Scientist: The target is acetyl-CoA acetyltransferase from Bacillales: MGIQAGMQQRVLYQADNQYVQNLKSVRHHLHNVCRQHVNQLVQVQTMDGQIVTGRILGCDRGLFYLGVQQHGGQRAFFGSSDEAILTLVLYELLVITLLYT

The starting binder is a nanobody, numbered sequentially: QLQLVESGGGLVQAGGSMRLSCAASGTIENYYMGWHRQAPGKQRELVARIVSRFPQYDDSVKGRFTISRDNTKNTVYLQMNSLKVEDTAVYYCAARELRGPKLDEESPIYWGQGTQVTVSS

Predicted starting complex, target first:
Amino acid sequence: MGIQAGMQQRVLYQADNQYVQNLKSVRHHLHNVCRQHVNQLVQVQTMDGQIVTGRILGCDRGLFYLGVQQHGGQRAFFGSSDEAILTLVLYELLVITLLYT
Amino acid sequence: QLQLVESGGGLVQAGGSMRLSCAASGTIENYYMGWHRQAPGKQRELVARIVSRFPQYDDSVKGRFTISRDNTKNTVYLQMNSLKVEDTAVYYCAARELRGPKLDEESPIYWGQGTQVTVSS
Repeated sequence: MGIQAGMQQRVLYQADNQYVQNLKSVRHHLHNVCRQHVNQLVQVQTMDGQIVTGRILGCDRGLFYLGVQQHGGQRAFFGSSDEAILTLVLYELLVITLLYT
Repeated sequence: QLQLVESGGGLVQAGGSMRLSCAASGTIENYYMGWHRQAPGKQRELVARIVSRFPQYDDSVKGRFTISRDNTKNTVYLQMNSLKVEDTAVYYCAARELRGPKLDEESPIYWGQGTQVTVSS
């Protein structure tokens, strides 16, 4: 009981220690993949079934940033054709496939 | 909703340096930010963009310009070095909210009023 006087607390969820260590390891690995492949074209699959093709812009604080080409969208922010920025949750990534052209 | 105010423009000789600032009226952490410029008689063009801490540059300014952000001050900067007469333009700050993990509706682009940069030979 580390609760201050006058307040009651009940833990509703506590992640398993090994689960936490696995997440930290995955986070480190994905950050390295991101650093090593900046600006490269990849296909990403997510836990929610998204399949997205785009250029790796970077990843930071559990988020993964892709530049994605869009058809018929509003004018591209970067000045090239319709590239939009998609934010993905890093821990939801299943597969990152480097695409060669 | 988000208001942007540019400052730091002025007259500078070719080869000189200048730093532009863009102050936002609110938190910019969830926005990607950019600098655009419009030379007389030309269309507005993107100069630099920063997504989180990851910058991207137009080829015409690579190696000379540096975009950066300070989320604690809600401010974005453009450091311009080795300025050329061709860099003469009105520079606009722009911001757009980052899209989530789903392909949602496009977020609106917020624009500043611009700051003049004049590079004399």

Colleague: However plausible, the structures and binding effects here are predictions, not measurements.

Scientist: The first step makes R53N, R99V and E106L in the binder. What happens?

Colleague: Arg53 forms a salt bridge with target Asp60, Arg99 hydrogen-bonds through its backbone to target Thr87, and Glu106 grazes target Gln70. Replacing them is predicted to be damaging, so the start stays. No reliable pose emerges to show why.

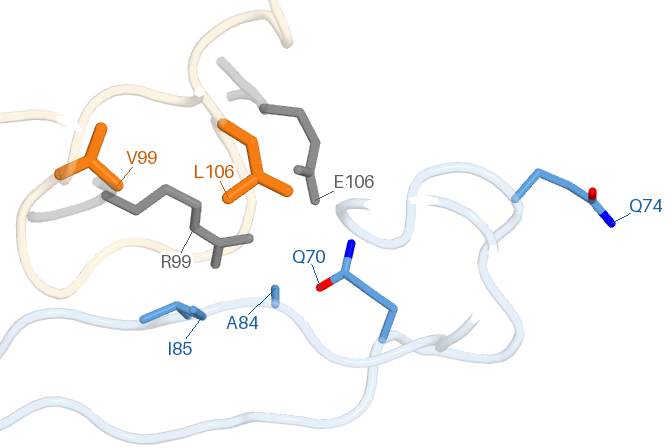
R99V and E106L near target Gln70 and Ile85, with old side chains gray, new ones orange and target residues blue. These views use one predicted model apiece and draw its polar contacts as dashes; a bond that most other predictions lack is treated as absent in the text.

Scientist: What about F54Y, Y57D and P101H?

Colleague: Phe54 lies against target Leu57 through Asp60 and Tyr65. Tyr57 has no lasting contact, and Pro101's backbone bonds to target Gln50. This combination is predicted to be severely damaging and is dropped, its pose too uncertain to interpret.

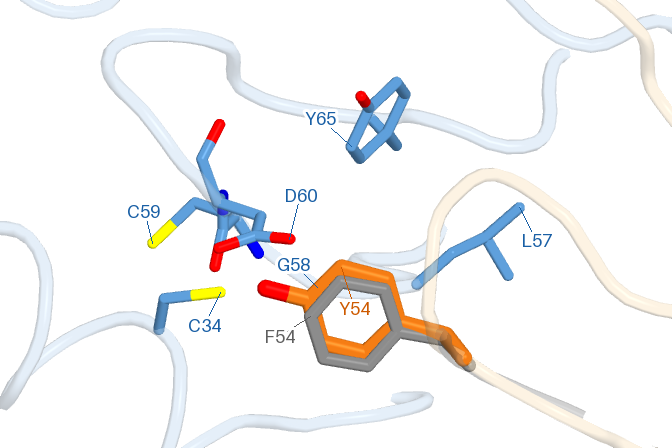
F54Y overlaid on the earlier pose, beside target Leu57, Asp60 and Tyr65.

Scientist: And Y32V with E105S?

Colleague: Tyr32 in CDR1 rests on target Ile85, while Glu105 in CDR3 lacks a steady partner. The pair is predicted to be advantageous, giving the best design so far. Val32 still meets Ile85, and Ser105 hydrogen-bonds to target Gln70. The binder shifts, pairing its Asp104 backbone with that of Ile85. Closer engagement of this target strand may explain the gain, though neither change is isolated.

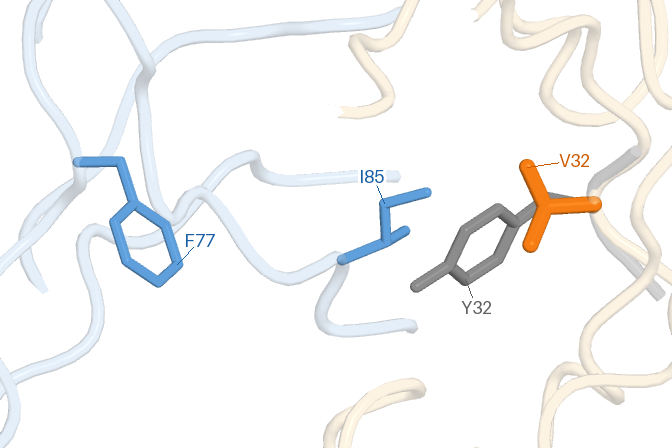
Y32V beside target Phe77 and Ile85.

Scientist: From there, what do F54Y and L103H do?

Colleague: Phe54 covers the target's Leu57 strand, and Leu103 contacts target Val68, Ala84 and Leu86. The step is predicted to be damaging and is set aside. In a shifted pose, Tyr54 bonds to the backbone of target Cys59, but His103 keeps only Leu86. A polar ring may suit that hydrophobic patch poorly.

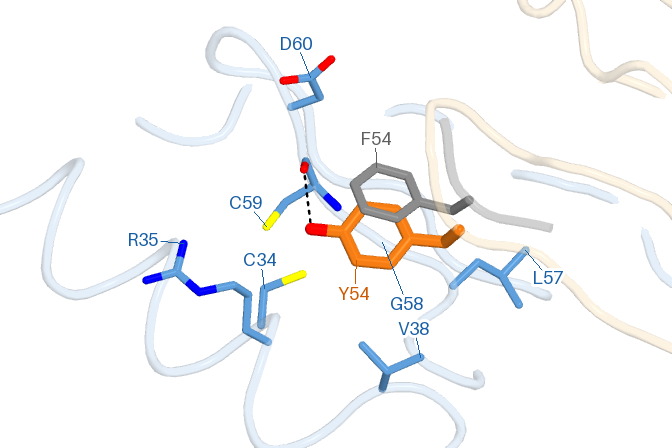
F54Y near target Val38, Leu57 and Cys59.

Scientist: How about Q56W and D104I?

Colleague: Gln56 touches target Leu57, and Asp104 hydrogen-bonds to target Ile85 through both backbone and side chain. The predicted effect is severely damaging, so both stay. Isoleucine cannot make that side-chain bond, but without a dependable pose the cause remains open.

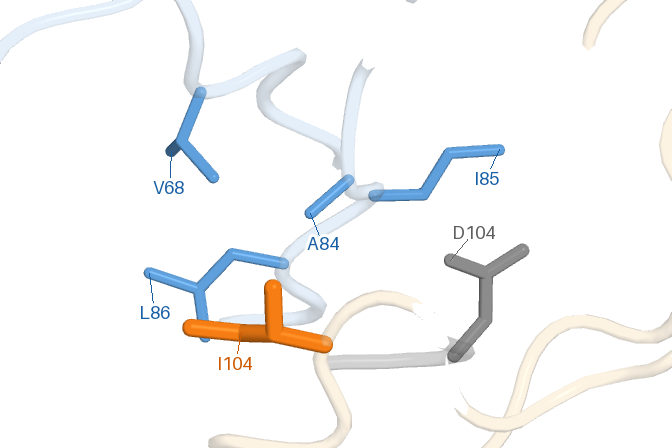
D104I near target Ala84, Ile85 and Leu86.

Scientist: What does P101G do alone?

Colleague: Pro101 now only brushes target Leu86 and Thr87. Glycine is predicted to be highly advantageous and joins the best design so far. Binder Gly101 and Lys102 both form backbone hydrogen bonds with Thr87, although Ser105 loses its bond. Proline restricts the backbone and lacks an amide hydrogen, so removing it probably lets CDR3 pair with the target strand.

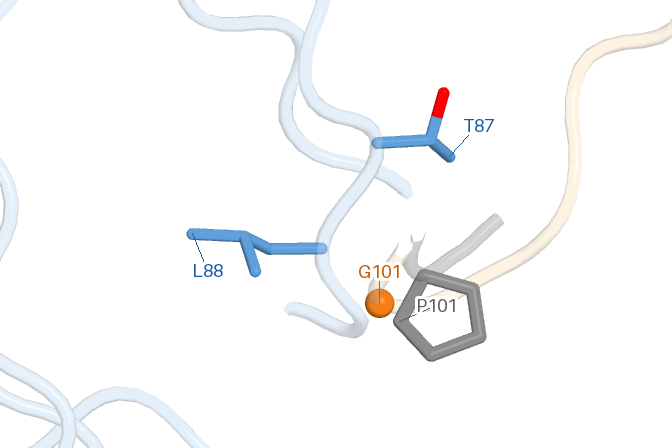
P101G beside target Thr87 and Leu88.

Scientist: And V32F with D104M?

Colleague: Both original residues sit against target Ile85, which Asp104 also hydrogen-bonds. Changing them is predicted to be severely damaging, and neither change is kept. No trustworthy pose results, so crowding or a lost bond is only a guess.

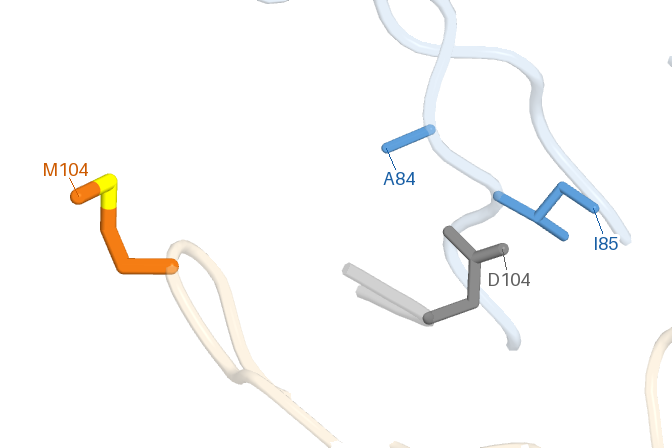
D104M overlaid on the earlier pose, near target Ala84 and Ile85.

Scientist: What follows from G100P, L103W and I109F?

Colleague: Gly100 skims target Thr87, Leu103 occupies the hydrophobic patch, and Ile109 has no steady contact. Together the changes are predicted to be advantageous, and all carry forward. Pro100 reaches target Leu63, Trp103 covers target Val68, Ala84 and Leu86, and Phe109 stays unengaged. Target Tyr65 gains binder Leu98 as a partner but loses Phe54. Added hydrophobic packing may help, though no single change can take credit.

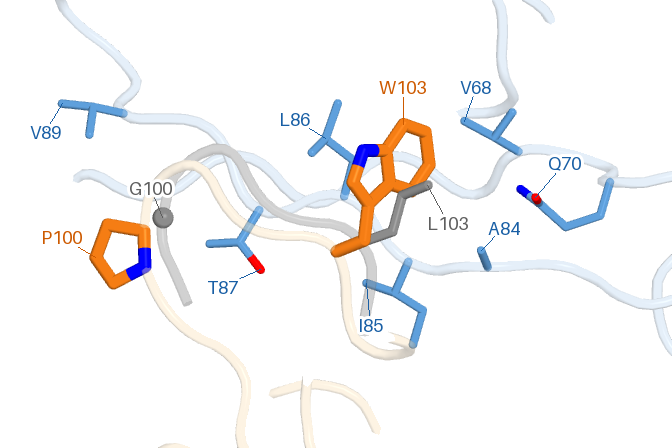
L103W and G100P near target Val68, Ala84, Leu86 and Thr87.

Scientist: Next, N30S and D104G?

Colleague: Asn30 grazes target Arg61, while Asp104 nestles against target Ala84 and Ile85. This pair is predicted to be severely damaging and is discarded. Ser30 has no stable partner. Gly104 keeps the backbone bond to Ile85 but loses the packing and side-chain bond, suggesting that backbone pairing alone is insufficient.

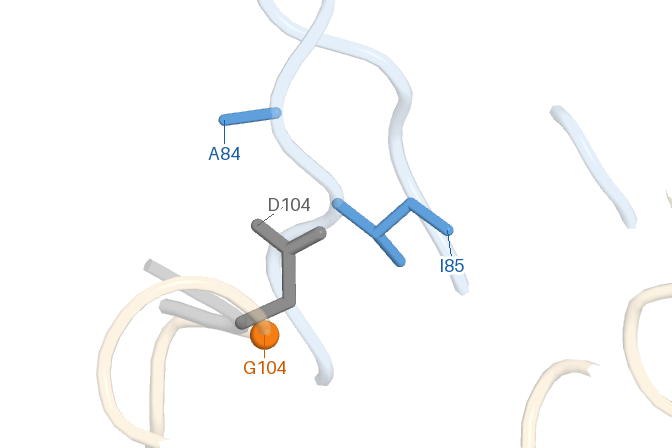
D104G beside target Ala84 and Ile85.

Scientist: What about Y57W and D58V?

Colleague: Tyr57 makes no lasting contact, and Asp58 leans on target Phe78. The changes are predicted to be tolerated, leaving the best design so far unchanged. Both new residues merely brush Phe78, so this edge probably contributes little.

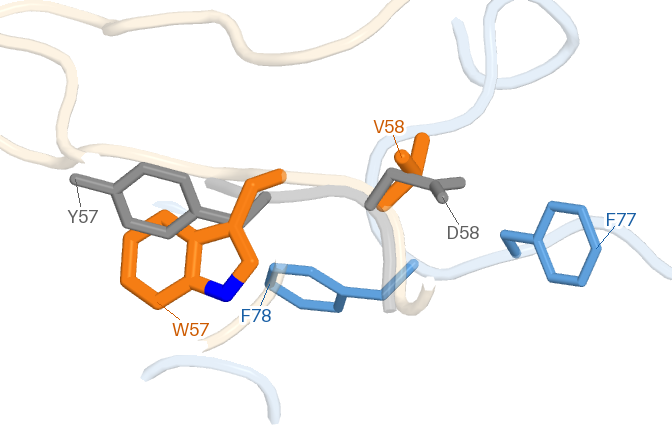
D58V and Y57W near target Phe77 and Phe78.

Scientist: And F54T, L98H and W103V?

Colleague: Phe54 covers target Leu57 through Cys59, Leu98 touches target Tyr65 and Ile85, and Trp103 spans the hydrophobic patch. Predicted to be severely damaging, this step is not kept. Thr54 bonds to Leu57's backbone, but His98 loses Ile85 and Val103 loses target Val68. The pose shifts and binder Arg53's salt bridge breaks. Thinner packing in both loops may be responsible.

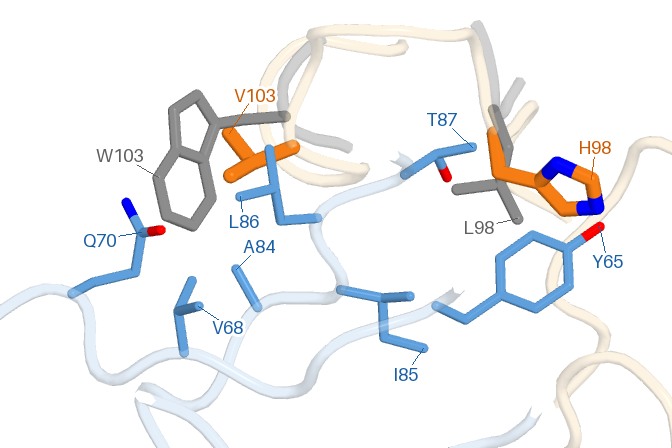
W103V and L98H near target Tyr65, Val68 and Ile85.

Scientist: How does D58F fare?

Colleague: Asp58 rests on target Phe78. The swap is predicted to be tolerated, with no gain to carry forward. Phe58 meets target Ser80 instead, again suggesting a permissive position.

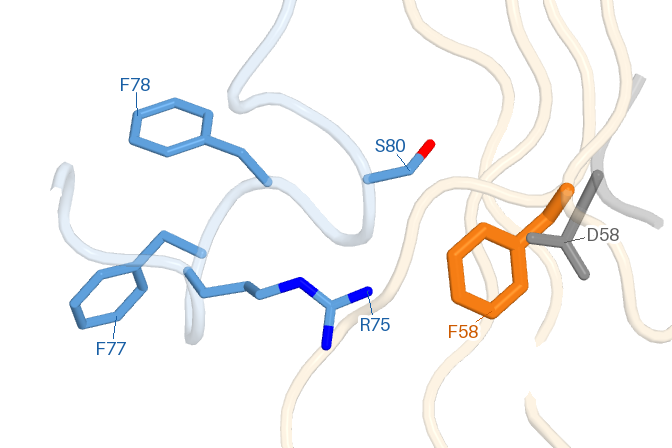
D58F near target Phe78 and Ser80.

Scientist: And D58I with W103M?

Colleague: Asp58 touches target Phe78, and Trp103 covers target Val68, Ala84 and Leu86. The predicted effect is neutral, so the design stays. Ile58 disengages, but Met103 keeps tryptophan's partners, suggesting that hydrophobic reach matters more than an aromatic ring.

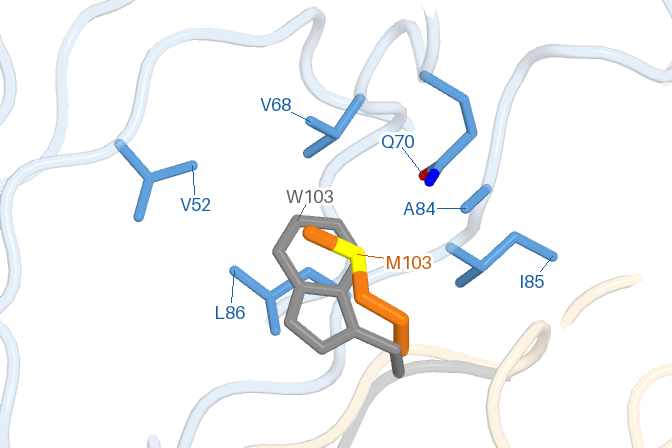
W103M beside target Val68, Ala84 and Leu86.

Scientist: What about F54S, P100A and G101T?

Colleague: Phe54 lies along target Leu57 through Cys59, Pro100 meets target Leu63, and Gly101 bonds to target Thr87. The trio is predicted to be damaging and is dropped. Thr101 preserves the backbone bond, but Ser54 retains only Leu57 and Ala100 hardly reaches Leu63. Lost packing is a plausible cause.

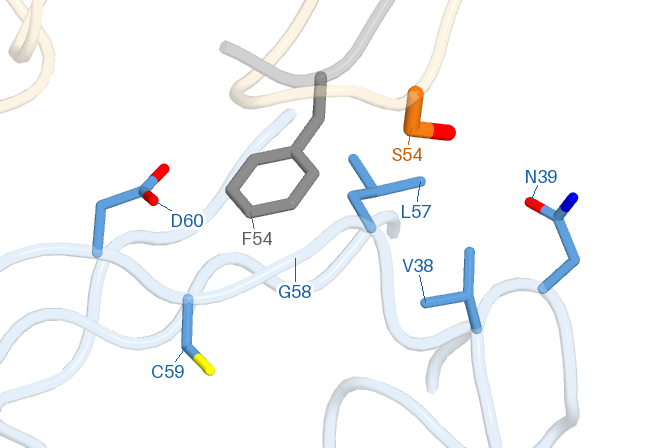
F54S near target Leu57, Gly58 and Cys59.

Scientist: And F54S with Y57V and W103S?

Colleague: Phe54 covers that same strand, Tyr57 lacks a partner, and Trp103 fills the hydrophobic patch. These changes are predicted to be damaging, and none stays. Ser54 bonds to the backbone of target Leu57, Val57 remains unengaged, and Ser103 only skims target Ala84 through Leu86. The new bond probably cannot repay the lost hydrophobic contact.

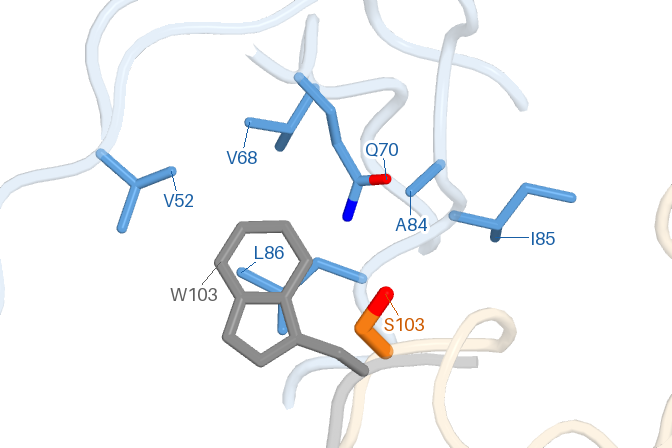
W103S near target Val68, Ala84 and Leu86.

Scientist: What do S52R, R53W and F54N do?

Colleague: Ser52 hydrogen-bonds to target Asp60, Arg53 forms a salt bridge with it, and Phe54 packs alongside. The set is predicted to be tolerated, without displacing the best design so far. Trp53 loses contact, but Arg52 takes over the salt bridge. Asn54 hydrogen-bonds to the target's Asn39 and Leu57 backbone. These replacements may offset the losses, so phenylalanine is not indispensable here.

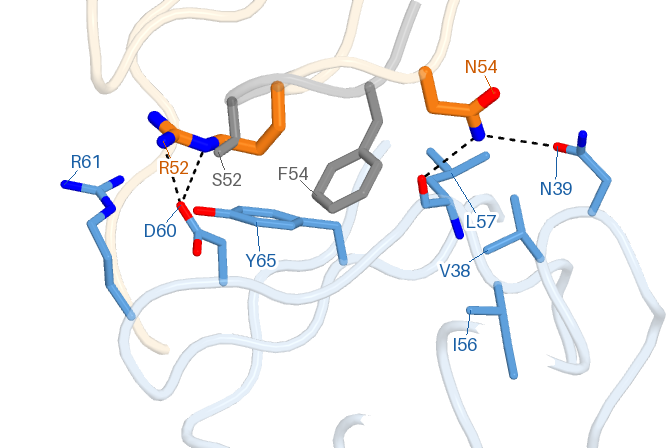
F54N and S52R near target Asn39, Leu57 and Asp60.

Scientist: Which design is best overall?

Colleague: The one carrying Y32V, G100P, P101G, L103W, E105S and I109F, together predicted to be highly advantageous over the start, with a confidently modelled interface: QLQLVESGGGLVQAGGSMRLSCAASGTIENYVMGWHRQAPGKQRELVARIVSRFPQYDDSVKGRFTISRDNTKNTVYLQMNSLKVEDTAVYYCAARELRPGKWDSESPFYWGQGTQVTVSS

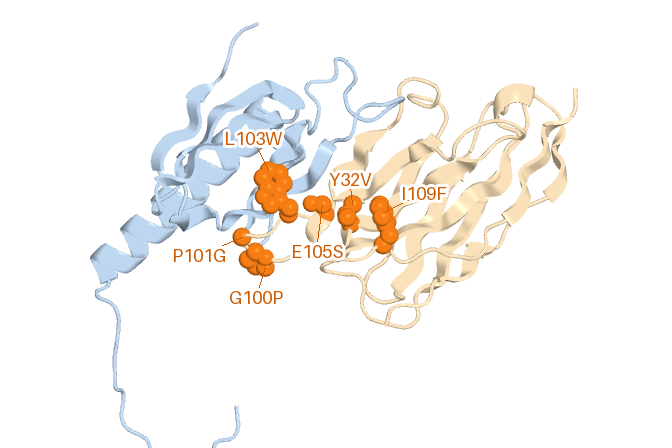
The final complex, with the target pale blue, the binder pale orange and changed side chains as orange spheres.

Scientist: What does this target want from a binder?

Colleague: The predictions favor a CDR3 that pairs with the backbone of target Ile85 and Thr87, using glycine at 101 and aspartate at 104. They also favor hydrophobic cover: tryptophan or methionine at 103 over target Val68, Ala84 and Leu86, with binder Val32 and Leu98 against target Ile85.

In CDR2, they favor arginine facing target Asp60, while binder Arg49 pairs with target Glu83. Phenylalanine at 54 suits the target's Leu57 strand, though asparagine serves alongside changed neighbors, and binder position 58 is permissive.

They argue against proline at 101, replacing Asp104, and small or polar residues at 103, although those last two lessons rest on combined changes.